# Interface substitutions in a minibinder against a Nonomuraea DUF4352 protein

The starting design is a 67-residue minibinder that rests two helices on a loop-rich surface of its target, a DUF4352 domain-containing protein from Nonomuraea.

Target sequence: MGGALTLQGTDPALKVSVTLNRVINPATPASDFLKPQSGNKLAAVEITLTNAGQAVYTDAPTTGAWLIDAEGRQYRFSLSNVTEGQSFGGTVTVNAGDSRKGVIVFEVPEAVRLTTFQFGLNYGIASQKGEWTLS

Starting design: SPSAEERREYRATLRTLGKMRKEFRREGKSEADFMEIAKEQVILFLAEFPGFEPSLRPFLDAADAAQ

The predicted pose of the binder on its target:
């Protein structure tokens, strides 16, 4: 955690440095209406995206993210919100040299052991994925 | 009723979906692969702009049928 990986997009000129700032496990639903299903919890990651290229970076970072548990199960985002930080929303636009920080929220079984955060650029279709070990 | 700014975001989202479909084809991804990710993009957009749900209902139905 805390490490930055520079990822390449589908266009090799697109370079984004992705920092995993923190893992929030469990994360706190922002209201009673956003509580997870019985037997589940919310977990979240906060990342910072820094445009290390020279062109404007546009993406939907939430769609490029996965959490992976100790048994290899993969989890996609939940639309829930958490008190610990703000989501990216649908689309971000980041000028060259600028950064954007946000939280991605997941709903997972309460007892699960989460081991890996995986992230890819361009809605997750860029072939290069970054992986961070969650400890 | 959506504002002019909200309508601009909606149209930008539609253009992004078109670009994404073309990129998926160039990368050798299937229509089903595209529809899965495109559905996620629409869901994220509607979380911010719920008033566009009727306009995007046909797309959501098509994406669900592709599952």
């Amino acid at each position: 955690m805390g490490g930055a990986l520079t990822l390449q997009g589908t266009d090799p000129a697109l370079k984004v440095s992705v920092t995993l700032n923190r893992v929030i496990n469990p994360a706190t639903p922002a209201s009673d209406f956003l509580k997870p299903q019985s037997g589940n919890k919310l977990a979240a990651v906060e990342i910072t995206l820094t445009n290390a290229g020279q062109a404007v970076y546009t993406d939907a970072p939430t769609t490029g993210a996965w959490l992976i548990d100790a048994e290899g199960r993969q989890y996609r985002f939940s639309l829930s919100n958490v008190t610990e930080g703000q989501s990216f929303g649908g689309t971000v636009t980041v000028n060259a040299g600028d950064s954007r920080k946000g939280v991605i929220v997941f709903e997972v079984p309460e007892a699960v052991r989460l081991t890996t955060f995986q992230f890819g650029l361009n809605y997750g279709i860029a072939s290069q994925k970054g992986e961070w070990t969650l400890s | 009723s959506p504002s002019a700014e909200e309508r601009r975001e909606y149209r930008a989202t539609l253009r992004t979906l078109g670009k994404m479909r073309k990129e998926f084809r160039r990368e050798g991804k299937s229509e089903a692969d595209f529809m899965e990710i495109a559905k996620e993009q629409v869901i994220l957009f509607l979380a911010e702009f719920p008033g566009f749900e009727p306009s995007l209902r046909p797309f959501l139905d098509a994406a669900d049928a592709a599952q």

On binder helix 1, T16 and M20 lie against target Y123, E23 hydrogen-bonds to target T10, and F24 meets target I125. On helix 2, E40 forms a salt bridge with target R76 and Q41 hydrogen-bonds to target T91, while I43 and L44 together cover target L79, T62 and F77.

All structures and outcomes here are computed predictions of the interface, not measurements. Each round makes substitutions in the template, the best binder design so far, and is compared with it.

## Round 1: I37->L, E40->Q, E48->N

Binder E40 pairs with target R76 and leans on F77. I37 only grazes target R76 and Y123, as E48 does target G89 and G90. The variant comes out behind in the prediction, with no reliable bound pose. Losing the salt bridge may contribute, but this round cannot separate the three substitutions.

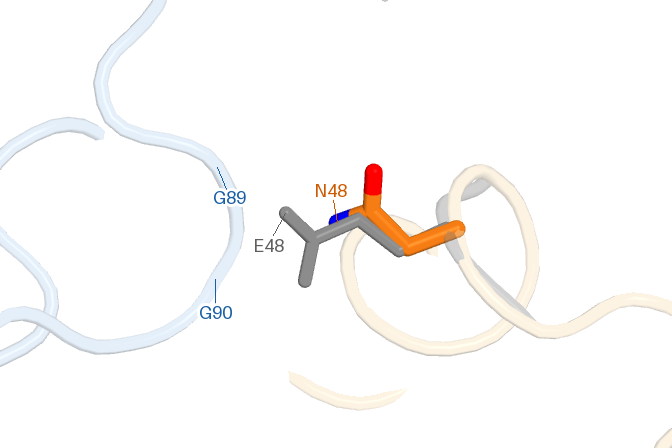
E48->N overlaid on the template's pose near target G89 and G90, with the old side chain gray, the new one orange and target residues blue. Dashes in these pictures mark polar contacts in a single prediction; some don't hold up in repeat predictions, and the text doesn't count them.

## Round 2: Q41->D

Binder Q41, which hydrogen-bonds to target T91, becomes a shorter, charged aspartate. Predicted binding is stronger, and this variant becomes the template. D41 keeps the hydrogen bond, and binder T16 now also rests on target T91. The carboxylate may be a better-placed acceptor than the longer amide.

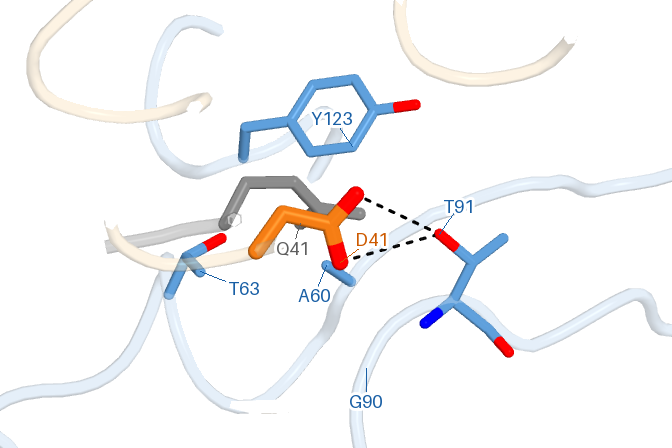
Q41->D with target A60, T91 and Y123.

## Round 3: T16->D

Aspartate replaces binder T16, the helix 1 residue resting on target T91. This design falls far behind in the prediction and cannot be placed confidently on the target. In this template, partly burying a second acid near binder D41 may be costly.

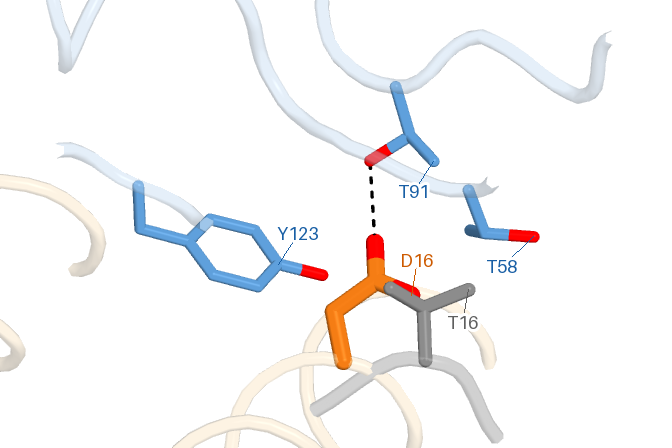
T16->D with target T58, T91 and Y123.

## Round 4: T16->H, F24->V, E48->L

Binder T16 contacts target T91, F24 covers target Y123 and I125, and E48 skims target G89 and G90. Predicted binding is much weaker, and no dependable complex emerges. Valine offers less nonpolar surface than phenylalanine, although either accompanying substitution could also be responsible.

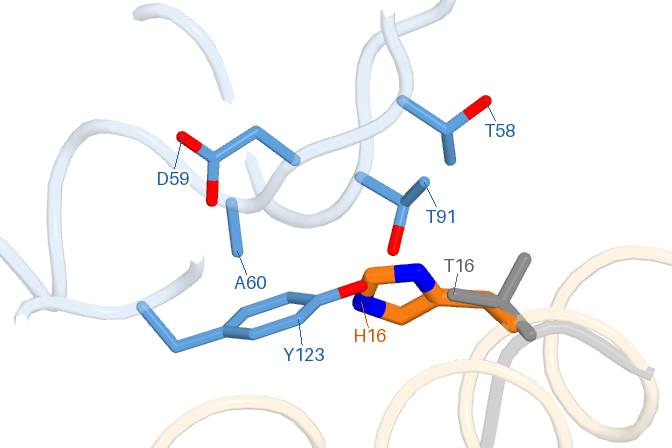
T16->H overlaid on the template's pose near target T58, T91 and Y123.

## Round 5: I37->V

Binder I37 sits on helix 2 against target Y123, and valine shortens it by one carbon. The prediction is essentially unchanged, so the template keeps isoleucine. V37 still reaches target Y123, suggesting that the extra carbon adds little.

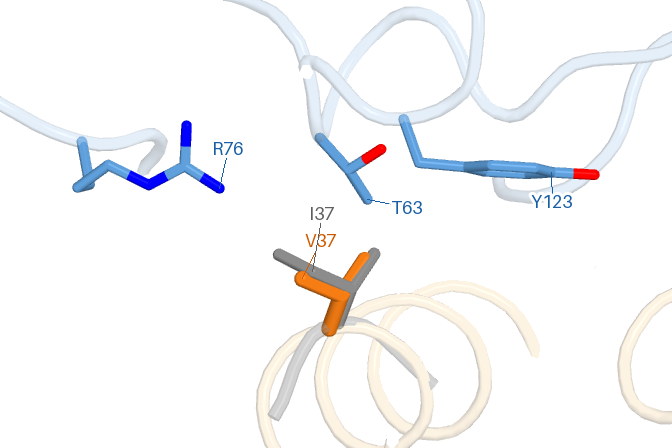
I37->V with target T63, R76 and Y123.

## Round 6: M20->L, E40->S, A47->I

In the template, M20 lies on target Y123, E40 engages target R76 and F77, and A47 just reaches target L79. The combination comes out far behind in the prediction, and its placement is uncertain. Serine cannot form the salt bridge, which is one plausible cost among the three changes.

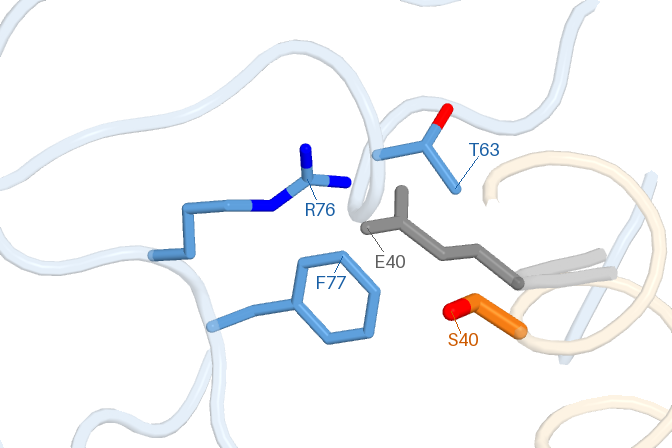
E40->S with target T63, R76 and F77.

## Round 7: F24->Y, E40->F, I43->G

These substitutions alter binder F24 at target Y123 and I125, E40 at target R76 and F77, and I43 at target L79. Much weaker predicted binding follows, without a trustworthy pose. Loss of the acid may matter, as may glycine, which removes a packing side chain and tends to loosen helices.

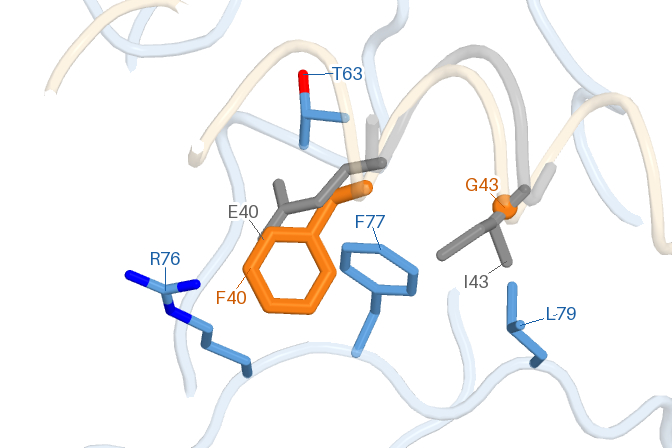
E40->F and I43->G with target R76, F77 and L79.

## Round 8: F24->Y, E40->I, L44->I

Binder L44 nestles among target T62, F77 and G90. It changes along with E40, the partner of target R76, and F24, which covers target Y123 and I125. The prediction puts this variant far behind and settles on no clear complex. Besides the lost charge, two more beta-branched residues may suit helix 2 poorly.

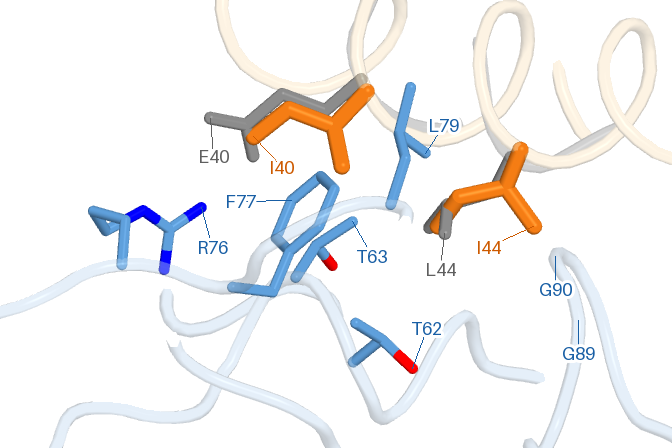
L44->I and E40->I overlaid on the template's pose near target T62, R76, F77 and G90.

## Round 9: E40->P, I43->R, E48->R

Along binder helix 2, E40 pairs with target R76, I43 touches target L79, and E48 brushes target G89 and G90. Predicted binding is far weaker, leaving no reliable contacts to inspect. Proline may distort the helix, and replacing acids while adding arginines could repel target R76.

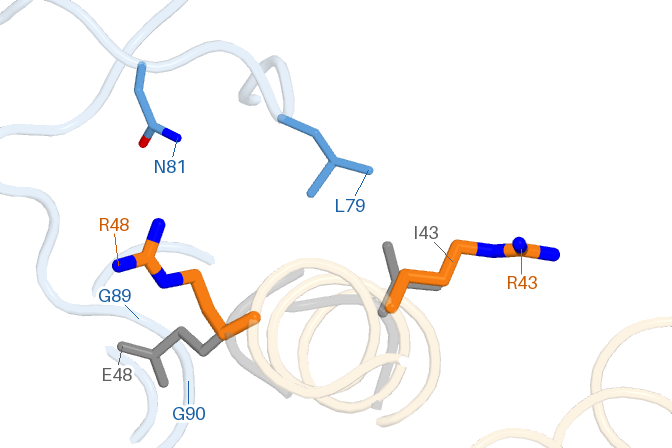
E48->R and I43->R overlaid on the template's pose near target L79, G89 and G90.

## Round 10: K29->W, I37->L, L44->H

The binder's loop residue K29 meets target I125, I37 meets target Y123, and L44 contacts target T62, F77 and G90. Together the substitutions come out far behind in the prediction, with the pose unresolved. Polar histidine may fit leucine's site badly, though its effect is not isolated.

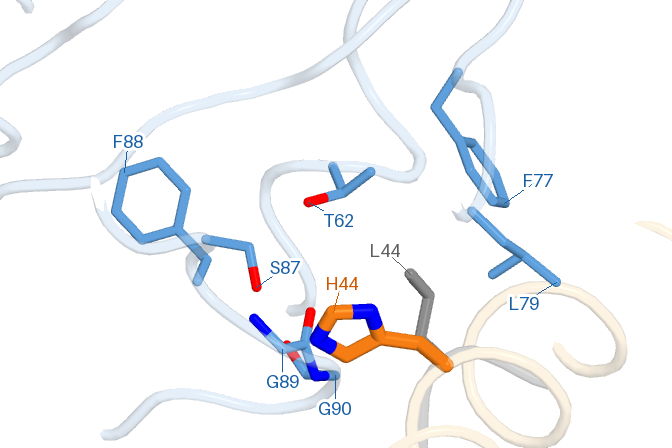
L44->H overlaid on the template's pose near target T62, F77 and G90.

## Round 11: I37->M

Binder I37, next to target Y123, becomes a longer, unbranched methionine. Predicted binding is much weaker, and the binder has no well-defined position on the target. This site may have room only for a compact side chain.

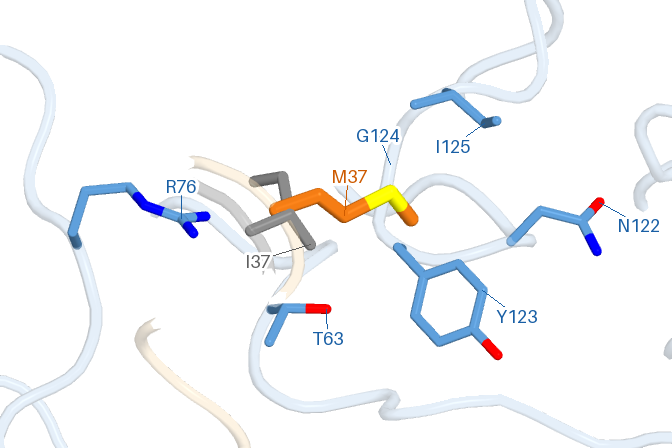
I37->M overlaid on the template's pose near target T63, R76 and Y123.

## Round 12: E40->Q

Glutamine keeps the size of binder E40, which contacts target R76 and F77, but removes its charge. The variant comes out behind in the prediction. Q40 still lies on target F77, while the salt bridge to R76 becomes a hydrogen bond, implying that the charge itself contributes.

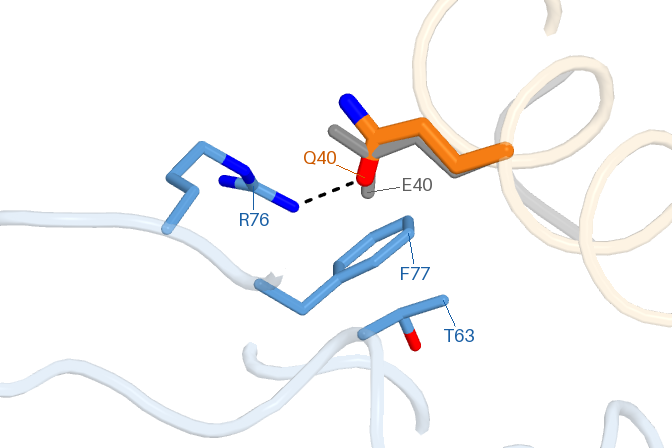
E40->Q with target T63, R76 and F77.

## Round 13: T16->D, E23->L, I37->V

Binder T16 rests on target T91, E23 hydrogen-bonds to target T10 and N122, and I37 touches target Y123. This set comes out far ahead in the prediction, and all three substitutions enter the template.

L23 trades the hydrogen bonds for packing across target T10, N122, Y123 and I125, while binder D16 and V37 keep their predecessors' contacts. Alone, T16->D is strongly unfavorable and I37->V neutral, so leucine's broader nonpolar contact is a plausible explanation. E23->L is not tested alone, however, and the substitutions may depend on one another. The contacts do not explain why D16 is now tolerated.

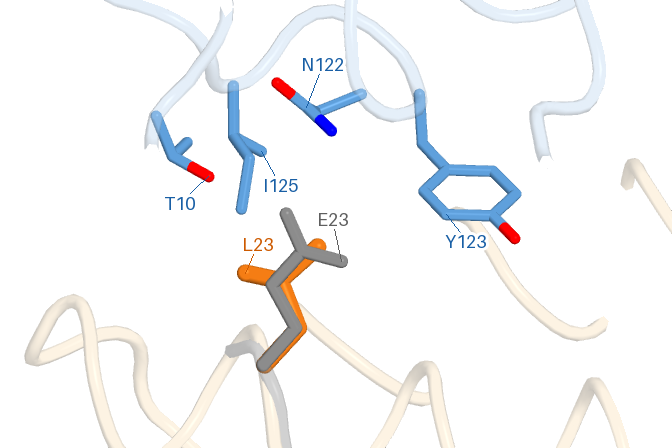
E23->L with target T10, N122, Y123 and I125.

## Round 14: D33->F, V37->I, I43->L

Binder D33 has no consistent partner on the target, whereas V37 meets target Y123 and I43 meets target L79. Predicted binding is stronger, and the three substitutions are carried forward.

F33 now lies against target I125, and I37 lightly contacts target T63, R76 and Y123. L43 stays on target L79, joined by binder L44. Fuller coverage of the two nonpolar sites probably helps, though each substitution's share is unknown.

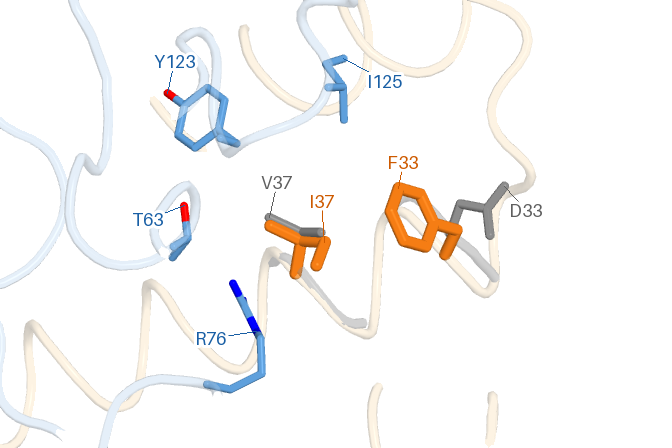
V37->I and D33->F with target T63, R76, Y123 and I125.

## Round 15: D16->R, E40->D, D41->N

Binder D16 rests on target T91, D41 hydrogen-bonds to that threonine's side chain and backbone, and E40 engages target R76 and F77. The variant lands far behind in the prediction. R16 and D40 preserve the earlier contacts, but N41 loses its hydrogen bonds and lies against target Y123. Bulky, positive R16 may disturb the arrangement around target T91 in combination with the other changes.

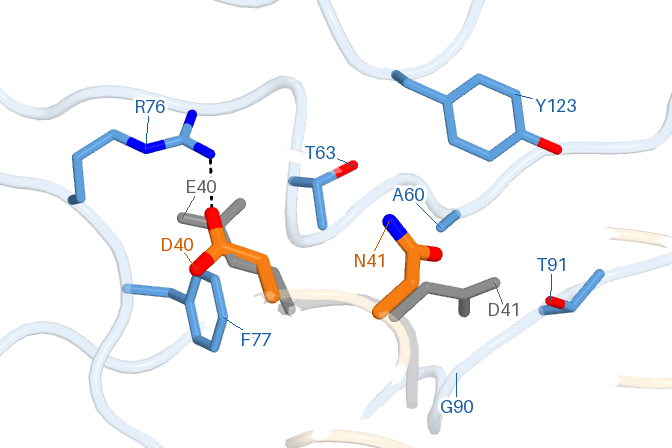
D41->N and E40->D with target R76, F77, T91 and Y123.

## Round 16: E36->L, I37->V, D41->N

Binder E36 makes no persistent target contact, I37 grazes target T63, R76 and Y123, and D41 hydrogen-bonds to target T91. Predicted binding is about level, and the template stands.

L36 also lacks a steady partner, and V37 skims target T63 and Y123. Here N41 keeps the bonds to target T91 and touches A60, while binder D16 gains hydrogen bonds to target T91 and Y123. Asparagine thus seems acceptable when this polar network survives.

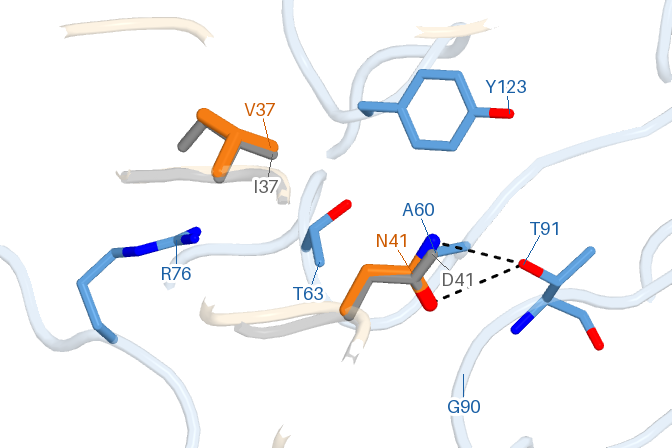
D41->N and I37->V with target A60, T63, T91 and Y123.

## Round 17: E40->D

Aspartate shortens binder E40, the acid contacting target R76 and F77. The variant comes out roughly even in the prediction, and the template retains glutamate. D40 maintains both the salt bridge and the packing, suggesting that charge matters more here than exact length.

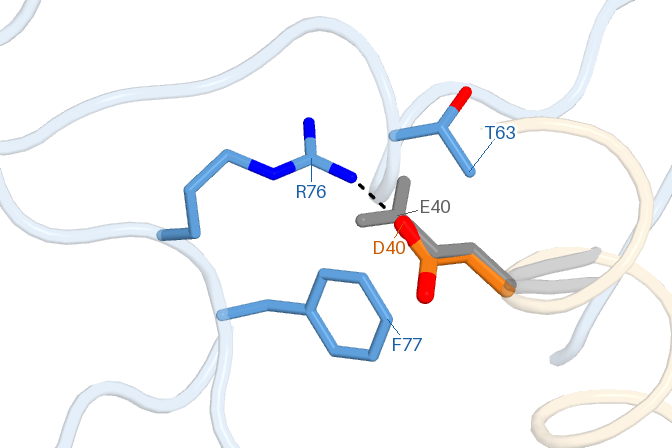
E40->D with target T63, R76 and F77.

## The final design and what the target favors

The best design is the template from round 14. It differs from the start by T16->D, E23->L, D33->F, Q41->D and I43->L. Its predicted binding is far stronger than the starting design's, and its interface is modelled with confidence.

Final design: SPSAEERREYRATLRDLGKMRKLFRREGKSEAFFMEIAKEDVLLFLAEFPGFEPSLRPFLDAADAAQ

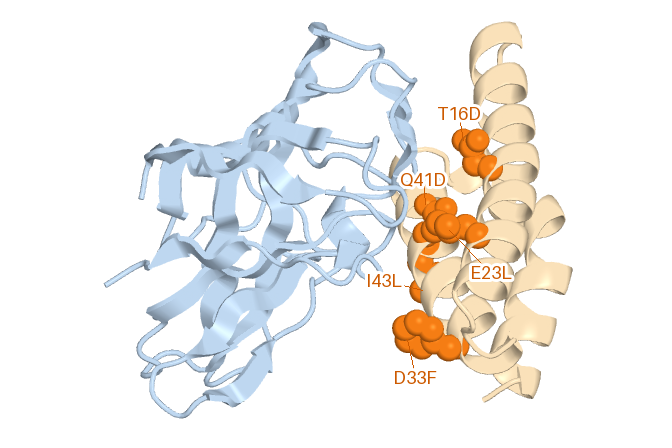
The final complex, with the target pale blue, the binder pale orange and side chains that differ from the start as orange spheres.

The predictions favor two largely nonpolar patches on the binder. M20, L23, F24 and F33 together cover target Y123 and I125, with E27 and K29 also touching the latter. L43 and L44 cover target L79, and L44 extends to target T62, F77, G89 and G90. Two polar anchors complete the interface: an acid of either length at binder position 40 for target R76, and a short hydrogen-bonding residue such as aspartate at 41 for target T91.

At binder position 37, the predictions favor isoleucine or valine over methionine. Position 16 depends on context, so aspartate there is best kept with its accompanying substitutions. Removing the charge at 40 is disfavored. So are combinations that replace F24 or L44, or put glycine, proline or arginine into the contact face of helix 2, although their individual costs remain uncertain.